User: The target is a WGR domain-containing protein from Spirochaetaceae, possibly just one domain of it, and the binder is an 87-residue minibinder.

Target: MMISLYARNKNGAARYVTITDRQGNLFGYKTLTVTTGSDFLATRERNFTYATEAEMQRALRGMIDRRLRKGYSVLYSFFAPGQYGELPERVAARQS

Starting binder: MLEKLKLKAISFNNGGKEAYALIAALGNFVLIVILDEDLKLVQEGVPKFHKSSLKSLGEEELTPEEREVYEYVKENAAEIVKEALKQ

The predicted pose of the binder on its target:
Amino acid sequence: MMISLYARNKNGAARYVTITDRQGNLFGYKTLTVTTGSDFLATRERNFTYATEAEMQRALRGMIDRRLRKGYSVLYSFFAPGQYGELPERVAARQS
Amino acid sequence: MLEKLKLKAISFNNGGKEAYALIAALGNFVLIVILDEDLKLVQEGVPKFHKSSLKSLGEEELTPEEREVYEYVKENAAEIVKEALKQ
């Protein structure tokens, strides 16, 4: 999955957030990569590792929901069919 | 005009296979191209936006400069991603 979120702060400066998942590691751990910045070529990257798919999906929902509540818009999202339950439809309702 | 075009390629998991997002920006104009593991387009339409409005743009809404960028990125997406992946 991939999702890009965008907002402007009160000074007109842009903030971009892109969230991607990674293939599980040798032990089946799941990783979300969160990339942030003031430009589409955002350079600050953080990785979050989860023991289970369910934990990773809960964290992903929380990351998205928190930003939507803060006024971020969905620029684009891409989900493989059946990968993330209701999340693709929820995100699509917020896409510009 | 193309020397001001900013490009970024991102890999991600597509149901257990690699996929790629190519994000292109020229000023206020942004487009996003999704490629599969064979570097082929997987989307029927390419998302296009102005950053200021965050609204999707139709092809008929593009300026001549925006259309040139759109066509360039679509035609060269696979090559651009291949170059980014060499690193």

Where does the binder sit?

Reply: Its strands lie against a largely strand-built surface that includes target M1, M2, T20, F40, L75, Y76 and F78. All structures and binding effects here are model predictions, not experimental findings. Each variant is compared with the parent, the best design so far.

User: What does A21F/I23V/A25I do to the binder? In its second strand, A21 touches target M2, I23 touches target F40, and A25 has no steady contact.

Reply: It is predicted to impair binding severely, and no reliable pose emerges. Enlarging both alanines may crowd the interface, though the mutations cannot be separated.

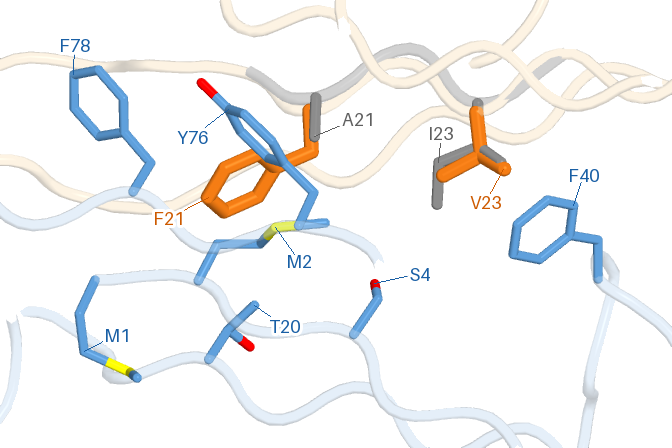
I23V and A21F, overlaid on the parent's pose near target M2, F40 and Y76, with old side chains gray, new ones orange and target residues blue. Each close-up shows one of several predicted models, with close polar atoms joined by dashes; the text counts only contacts that most of the models share.

User: And F12M/Q43W/P47W? In the first strand, F12 nestles among target M1, M2, T20 and F78. In the fourth, Q43 hydrogen-bonds to target Y76 and P47 rests against it.

Reply: This is a far poorer predicted binder, with no dependable placement. Losing the ring at 12 could be costly, as could accommodating two tryptophans.

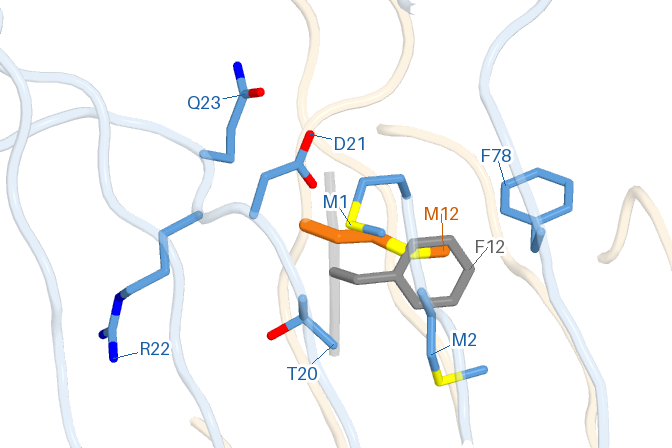
F12M near target M1, M2, T20 and F78.

User: What about S11P/L31I/S53T? S11 grazes target T20 and R22, while L31 and S53 have no steady contact.

Reply: The variant is computed to be favorable and becomes the parent. P11 leans on target R22, while I31 and T53 stay uninvolved. Proline restricts the backbone and isoleucine suits strands, so the benefit may lie in the binder's own shape.

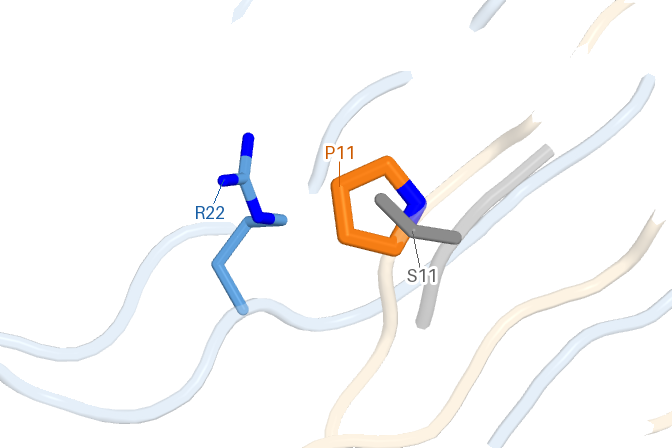
S11P beside target R22.

User: How does E18M/I32M/P47A/L54A fare? E18 skims target Q23. I32 touches target F40 and Y76, P47 target Y76, and loop residue L54 target Y6, Y16 and L75.

Reply: It is a poorer predicted binder. M18 reaches target Q23 and M32 keeps its partners, but A47 loses contact and A54 retains only target Y6, adding a backbone hydrogen bond. Thinner coverage of target L75 and Y76 may be responsible.

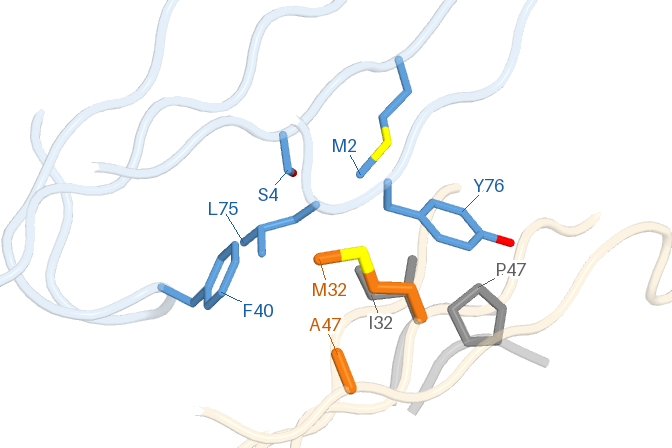
I32M and P47A near target F40, L75 and Y76.

User: Take I23Q/P47K/S52D. I23 lies against target F40 and L41, P47 against target Y76, and S52 brushes target R8.

Reply: These mutations are predicted to improve binding and are carried forward. Q23 hydrogen-bonds to target S4, Y16 and T18. K47 lies along target L75 and bonds to the target S96 backbone, while D52's backbone bonds to target R8. The amide at 23 plausibly satisfies hydroxyl groups that isoleucine cannot, though any of the three could contribute.

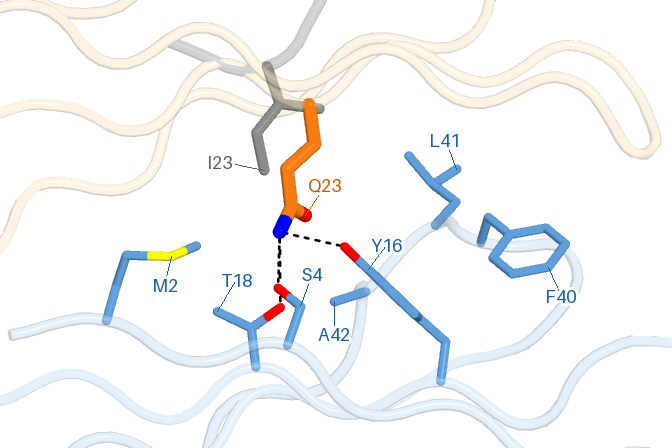
I23Q among target S4, Y16, T18 and F40.

User: What happens with K8E/Q43I/K51R/L54Y? K8 lightly meets target T35, L41 and A42, and K51 target G12. Q43 rests on target F78, and L54 on target R8 and A14.

Reply: The set is computed to be strongly unfavorable, leaving no credible pose. The charge reversal at 8, branching at 43 or bulk at 54 might each be at fault.

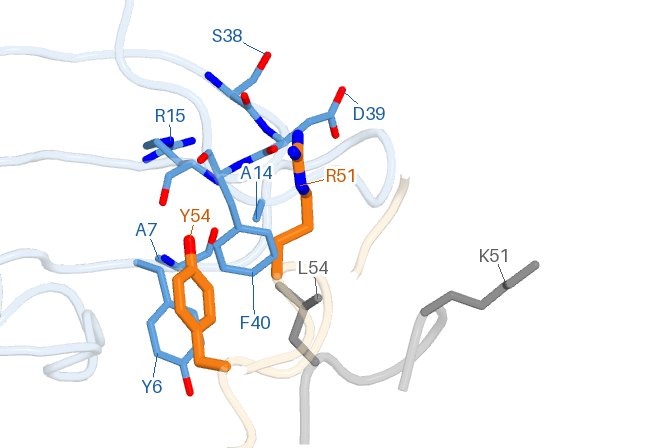
L54Y and K51R on the parent's pose, near target Y6, A14 and R15.

User: And L7K/G16A/E18Y/Q23R? L7 grazes target L41, and E18 target R22 and Q23. G16's backbone bonds to target Q23, and binder Q23 to target S4, Y16 and T18.

Reply: Predicted binding is greatly impaired, and the complex has no trustworthy arrangement. Arginine may not fit glutamine's polar niche, and alanine may strain a loop shaped around glycine.

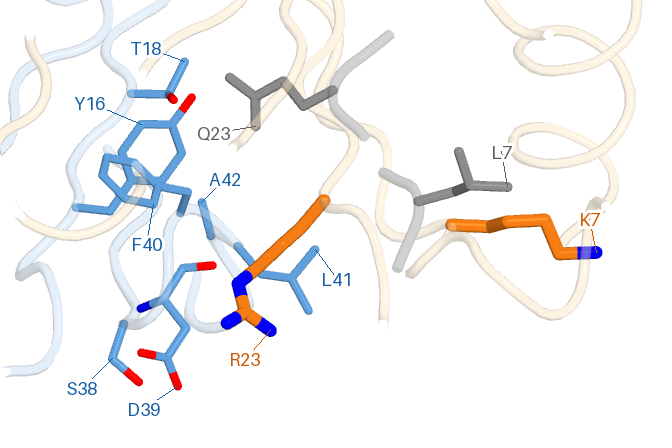
Q23R and L7K on the parent's pose, near target Y16, T18, F40 and L41.

User: What of I32W/V46Y/L54G/K55E? In the third strand, I32 touches target L75 and Y76. L54 touches target R8 and A14, while V46 and K55 lack steady contacts.

Reply: This is a better predicted binder and the new parent. W32 covers the same partners, G54 only skims the target, and Y46 and E55 remain uninvolved. Binder Q23 now meets target F40 and bonds to target Y76, losing target S4, while Q43 bonds to the target S77 backbone. Tryptophan's broad ring may fill the hydrophobic patch better, but it is not tested alone.

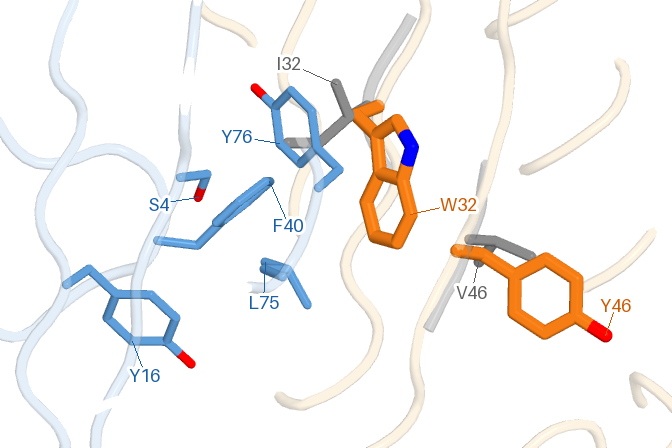
I32W and V46Y with target F40, L75 and Y76.

User: Consider L7F/P11S/T53S/A84L. L7 brushes target L41, P11 target T20, and T53 target N9 and G12. A84, in the helix, has no steady contact.

Reply: Predicted binding is essentially unchanged, so the parent stays. F7 and S11 make only glancing contact, and S53 and L84 nothing steady. Restoring both serines suggests that P11 and T53 are dispensable here.

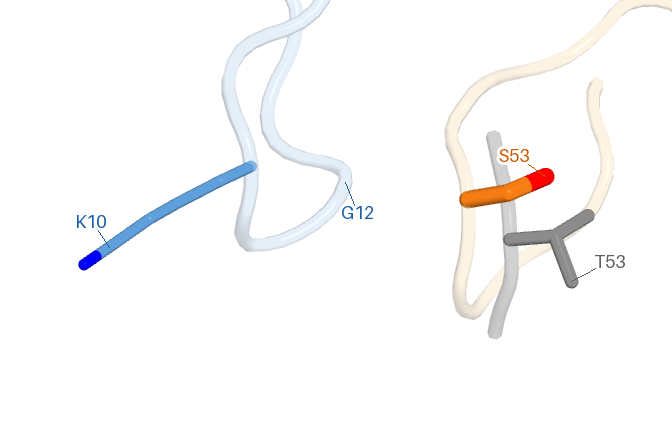
T53S near target K10 and G12.

User: How about A21L/A24P/V30S/W32F? A21 just reaches target M2 and Y76, and A24 target F40 and L41. V30 sits on target F40, and W32 on target L75 and Y76.

Reply: It is computed to be highly unfavorable, and the pose shifts. L21 meets target M2 and P24 loses contact. S30 gives up target F40 for a backbone bond to target Y76, and F32 keeps only target Y76. Proline may disrupt the strand, and lost hydrophobic cover could add to the cost.

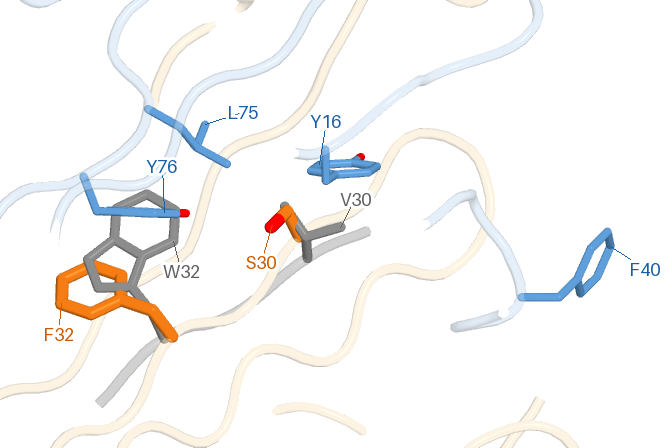
W32F and V30S near target F40, L75 and Y76.

User: And I31L/W32Q/F49I? I31 skims target F40, W32 covers target L75 and Y76, and F49 touches target Y6.

Reply: The combination is predicted to impair binding. L31 remains marginal and I49 keeps target Y6. Q32 touches target M2 and Y76 but leaves target L75, and binder Q23 loses its bond to target Y76. A polar amide probably substitutes poorly for the large ring.

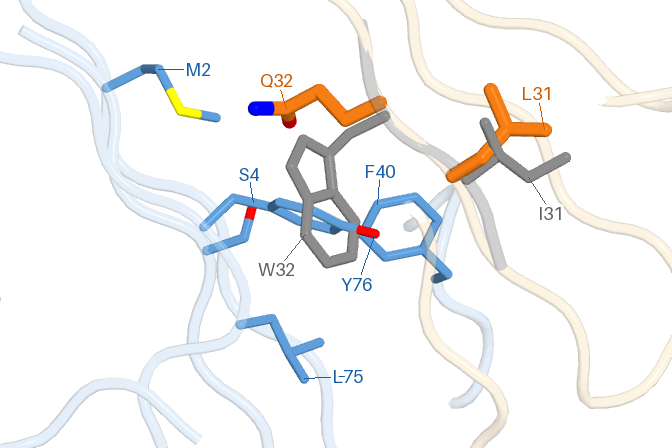
W32Q and I31L near target M2, F40, L75 and Y76.

User: What does K48L/T63S/E66Q do? None of these residues steadily touches the target.

Reply: It is computed to be about neutral and is not kept. The replacements also make no lasting contact, which likely explains the indifference.

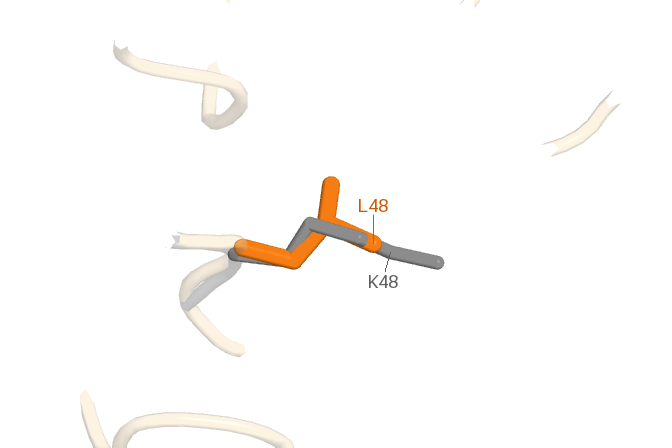
K48L, with no target residue close enough to draw.

User: What about L7V/I10V/K47H? L7 grazes target L41 and I10 touches target M2. K47 lies on target L75 and bonds to the target S96 backbone.

Reply: The variant is a comparable predicted binder, and the parent stands. Both valines keep their partners, and H47 holds target L75 without the bond. That bond appears expendable, although new contacts, including binder F49 with target Y16, may compensate.

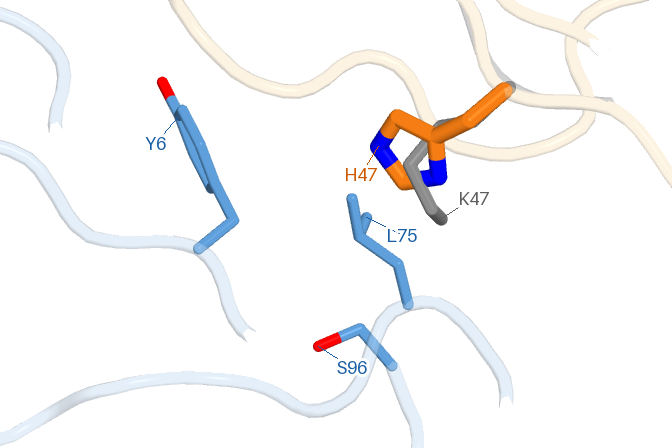
K47H beside target Y6, L75 and S96.

User: Take A24V/N28E/Q43H/S56G. A24 brushes target F40 and L41, S56 brushes target Y6, and N28 has no steady partner. Q43 touches target F78 and bonds to the target S77 backbone.

Reply: This is computed to be unfavorable. H43 keeps only target F78, and the other replacements make no steady contact. Binder K8 also loses its bond to the target A42 backbone. The lost bonds may contribute, but the cause is not isolated.

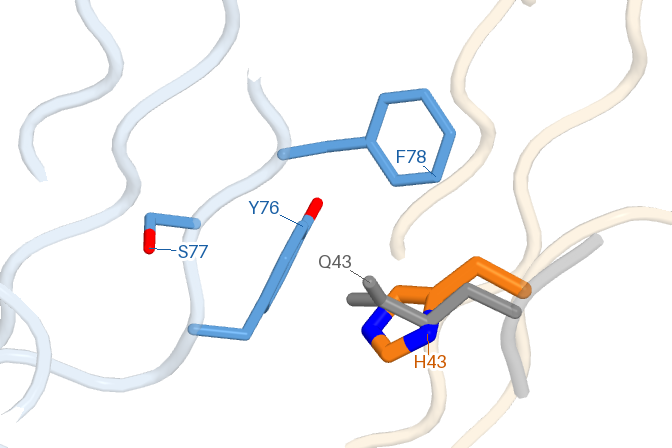
Q43H near target Y76, S77 and F78.

User: And F12S/N13Q/F49V/S56H? F12 sits among target M1, M2, T20 and F78. N13 pairs backbone to backbone with target M1 and D21 and touches target R22. F49 meets target Y6, which S56 grazes.

Reply: It is a much poorer predicted binder, with a shifted pose. S12 loses contact and Q13 loses the pairing. V49 still meets target Y6, and H56 skims target S96. Removing the ring probably unseats the first strand.

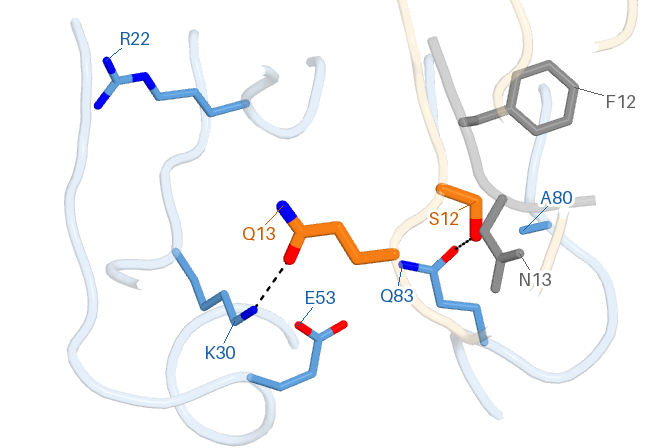
N13Q and F12S, with the parent laid onto the variant's pose, near target R22, A80 and Q83.

User: How does P11V/Q43M/F49R fare? P11 grazes target T20, Q43 engages target S77 and F78, and F49 touches target Y6.

Reply: Predicted binding stays about level, so nothing is adopted. V11 brushes target R22, M43 lies against target Y76 and F78, and R49 retains target Y6. Long, flexible side chains seem able to cover these rings, perhaps offsetting the lost bond at 43.

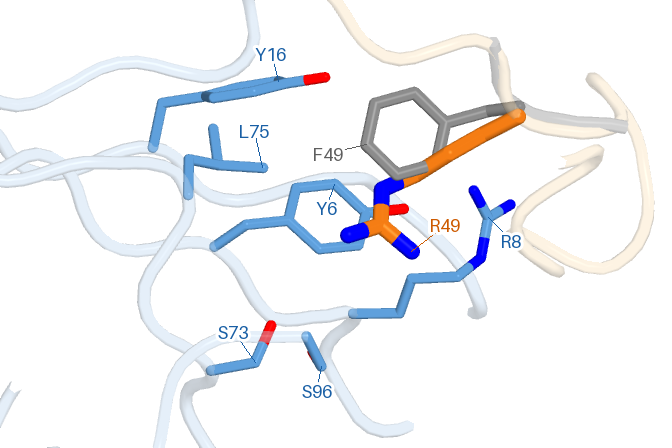
F49R near target Y6, R8 and Y16.

User: What of I10V/F12Y/I34L? I10 touches target M2, F12 target M1, M2, T20 and F78, and I34 target Y76 and F78.

Reply: The computed effect is roughly neutral, and the parent remains. All three keep their partners, with L34 adding target M2. Tyrosine preserves the aromatic ring, which is probably what this pocket needs.

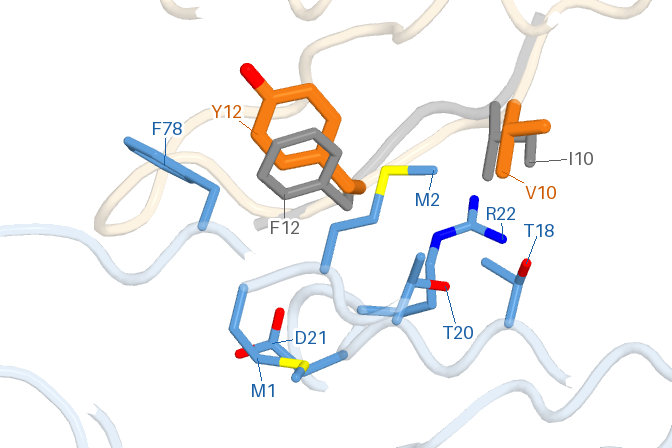
F12Y and I10V near target M1, M2, T20 and F78.

User: Consider P11W/F12E/N14F. P11 skims target T20, F12 occupies its pocket by target M1, M2, T20 and F78, and N14 brushes target F78, F79 and A80.

Reply: These mutations are predicted to impair binding sharply. W11 has no steady contact, and E12 keeps only target T20, with a hydrogen bond. F14 reaches target M1 and F78, but binder N13 loses its pairing with target M1. A carboxylate likely suits this greasy pocket badly, and a ring at 14 does not rescue it.

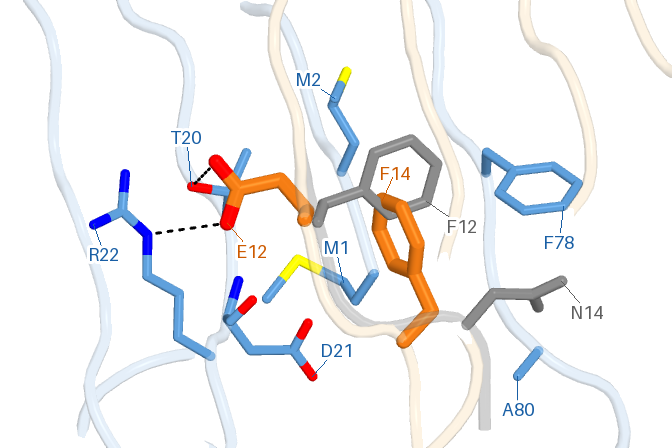
F12E and N14F near target M1, M2, T20 and F78.

User: And Q23S/K47F/F49A? Binder Q23 touches target F40 and bonds to target Y76. K47 engages target L75 and S96, and F49 touches target Y6.

Reply: This is a poorer predicted binder. S23 keeps target F40 but loses the bond, F47 meets target Y6 and L75, and A49 only grazes target Y6 and R8. The shorter side chains at 23 and 49 may lack the necessary reach.

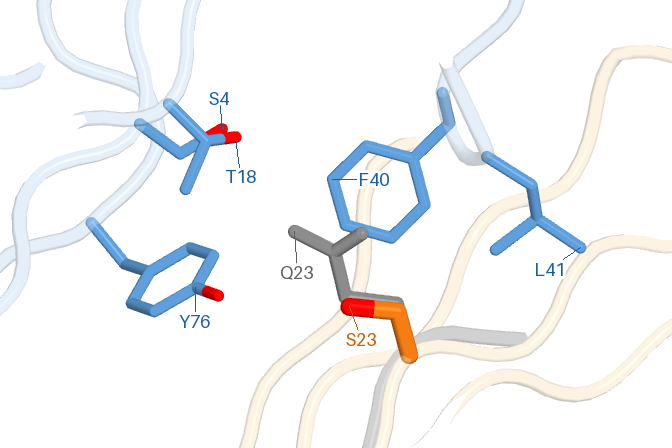
Q23S near target S4, T18, F40 and Y76.

User: Which design is best overall?

Reply: The one combining S11P/L31I/S53T, I23Q/P47K/S52D and I32W/V46Y/L54G/K55E. It is a far better predicted binder than the start, with a confidently modelled interface.

Final binder: MLEKLKLKAIPFNNGGKEAYALQAALGNFVIWVILDEDLKLVQEGYKKFHKDTGESLGEEELTPEEREVYEYVKENAAEIVKEALKQ

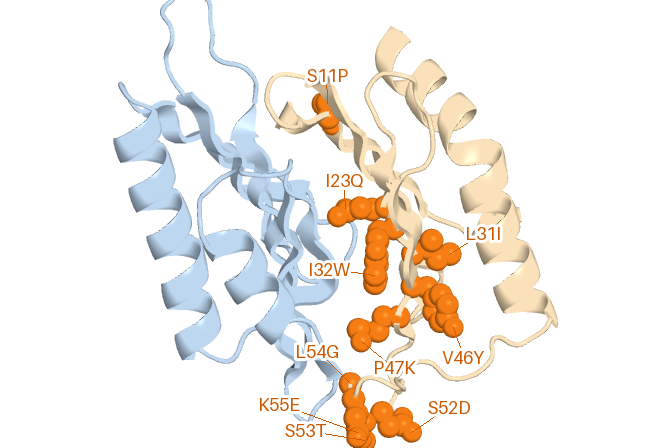
The final complex, with the target pale blue, the binder pale orange and side chains that differ from the start as orange spheres.

User: What does this target want from a binder?

Reply: Mutations come in groups, so preferences at single positions are inferences. The predictions favor phenylalanine or tyrosine at binder position 12, against target M1, M2, T20 and F78, with N13 alongside pairing with the target backbone. They also favor hydrophobic cover across the sheet: V30 on target F40, W32 on target L75 and Y76, isoleucine or leucine at 34 on target Y76 and F78, and V42 on target F78.

Glutamine is favored at 23, where it reaches target hydroxyl groups, and K8 supplies a bond to the target A42 backbone. There is some latitude elsewhere: isoleucine or valine at 10, glutamine or methionine at 43, lysine or histidine at 47, and phenylalanine or arginine at 49.

The predictions argue against nonaromatic residues at 12, bulk at 21, proline at 24, replacing Q23 or W32, and short or beta-branched side chains at 49.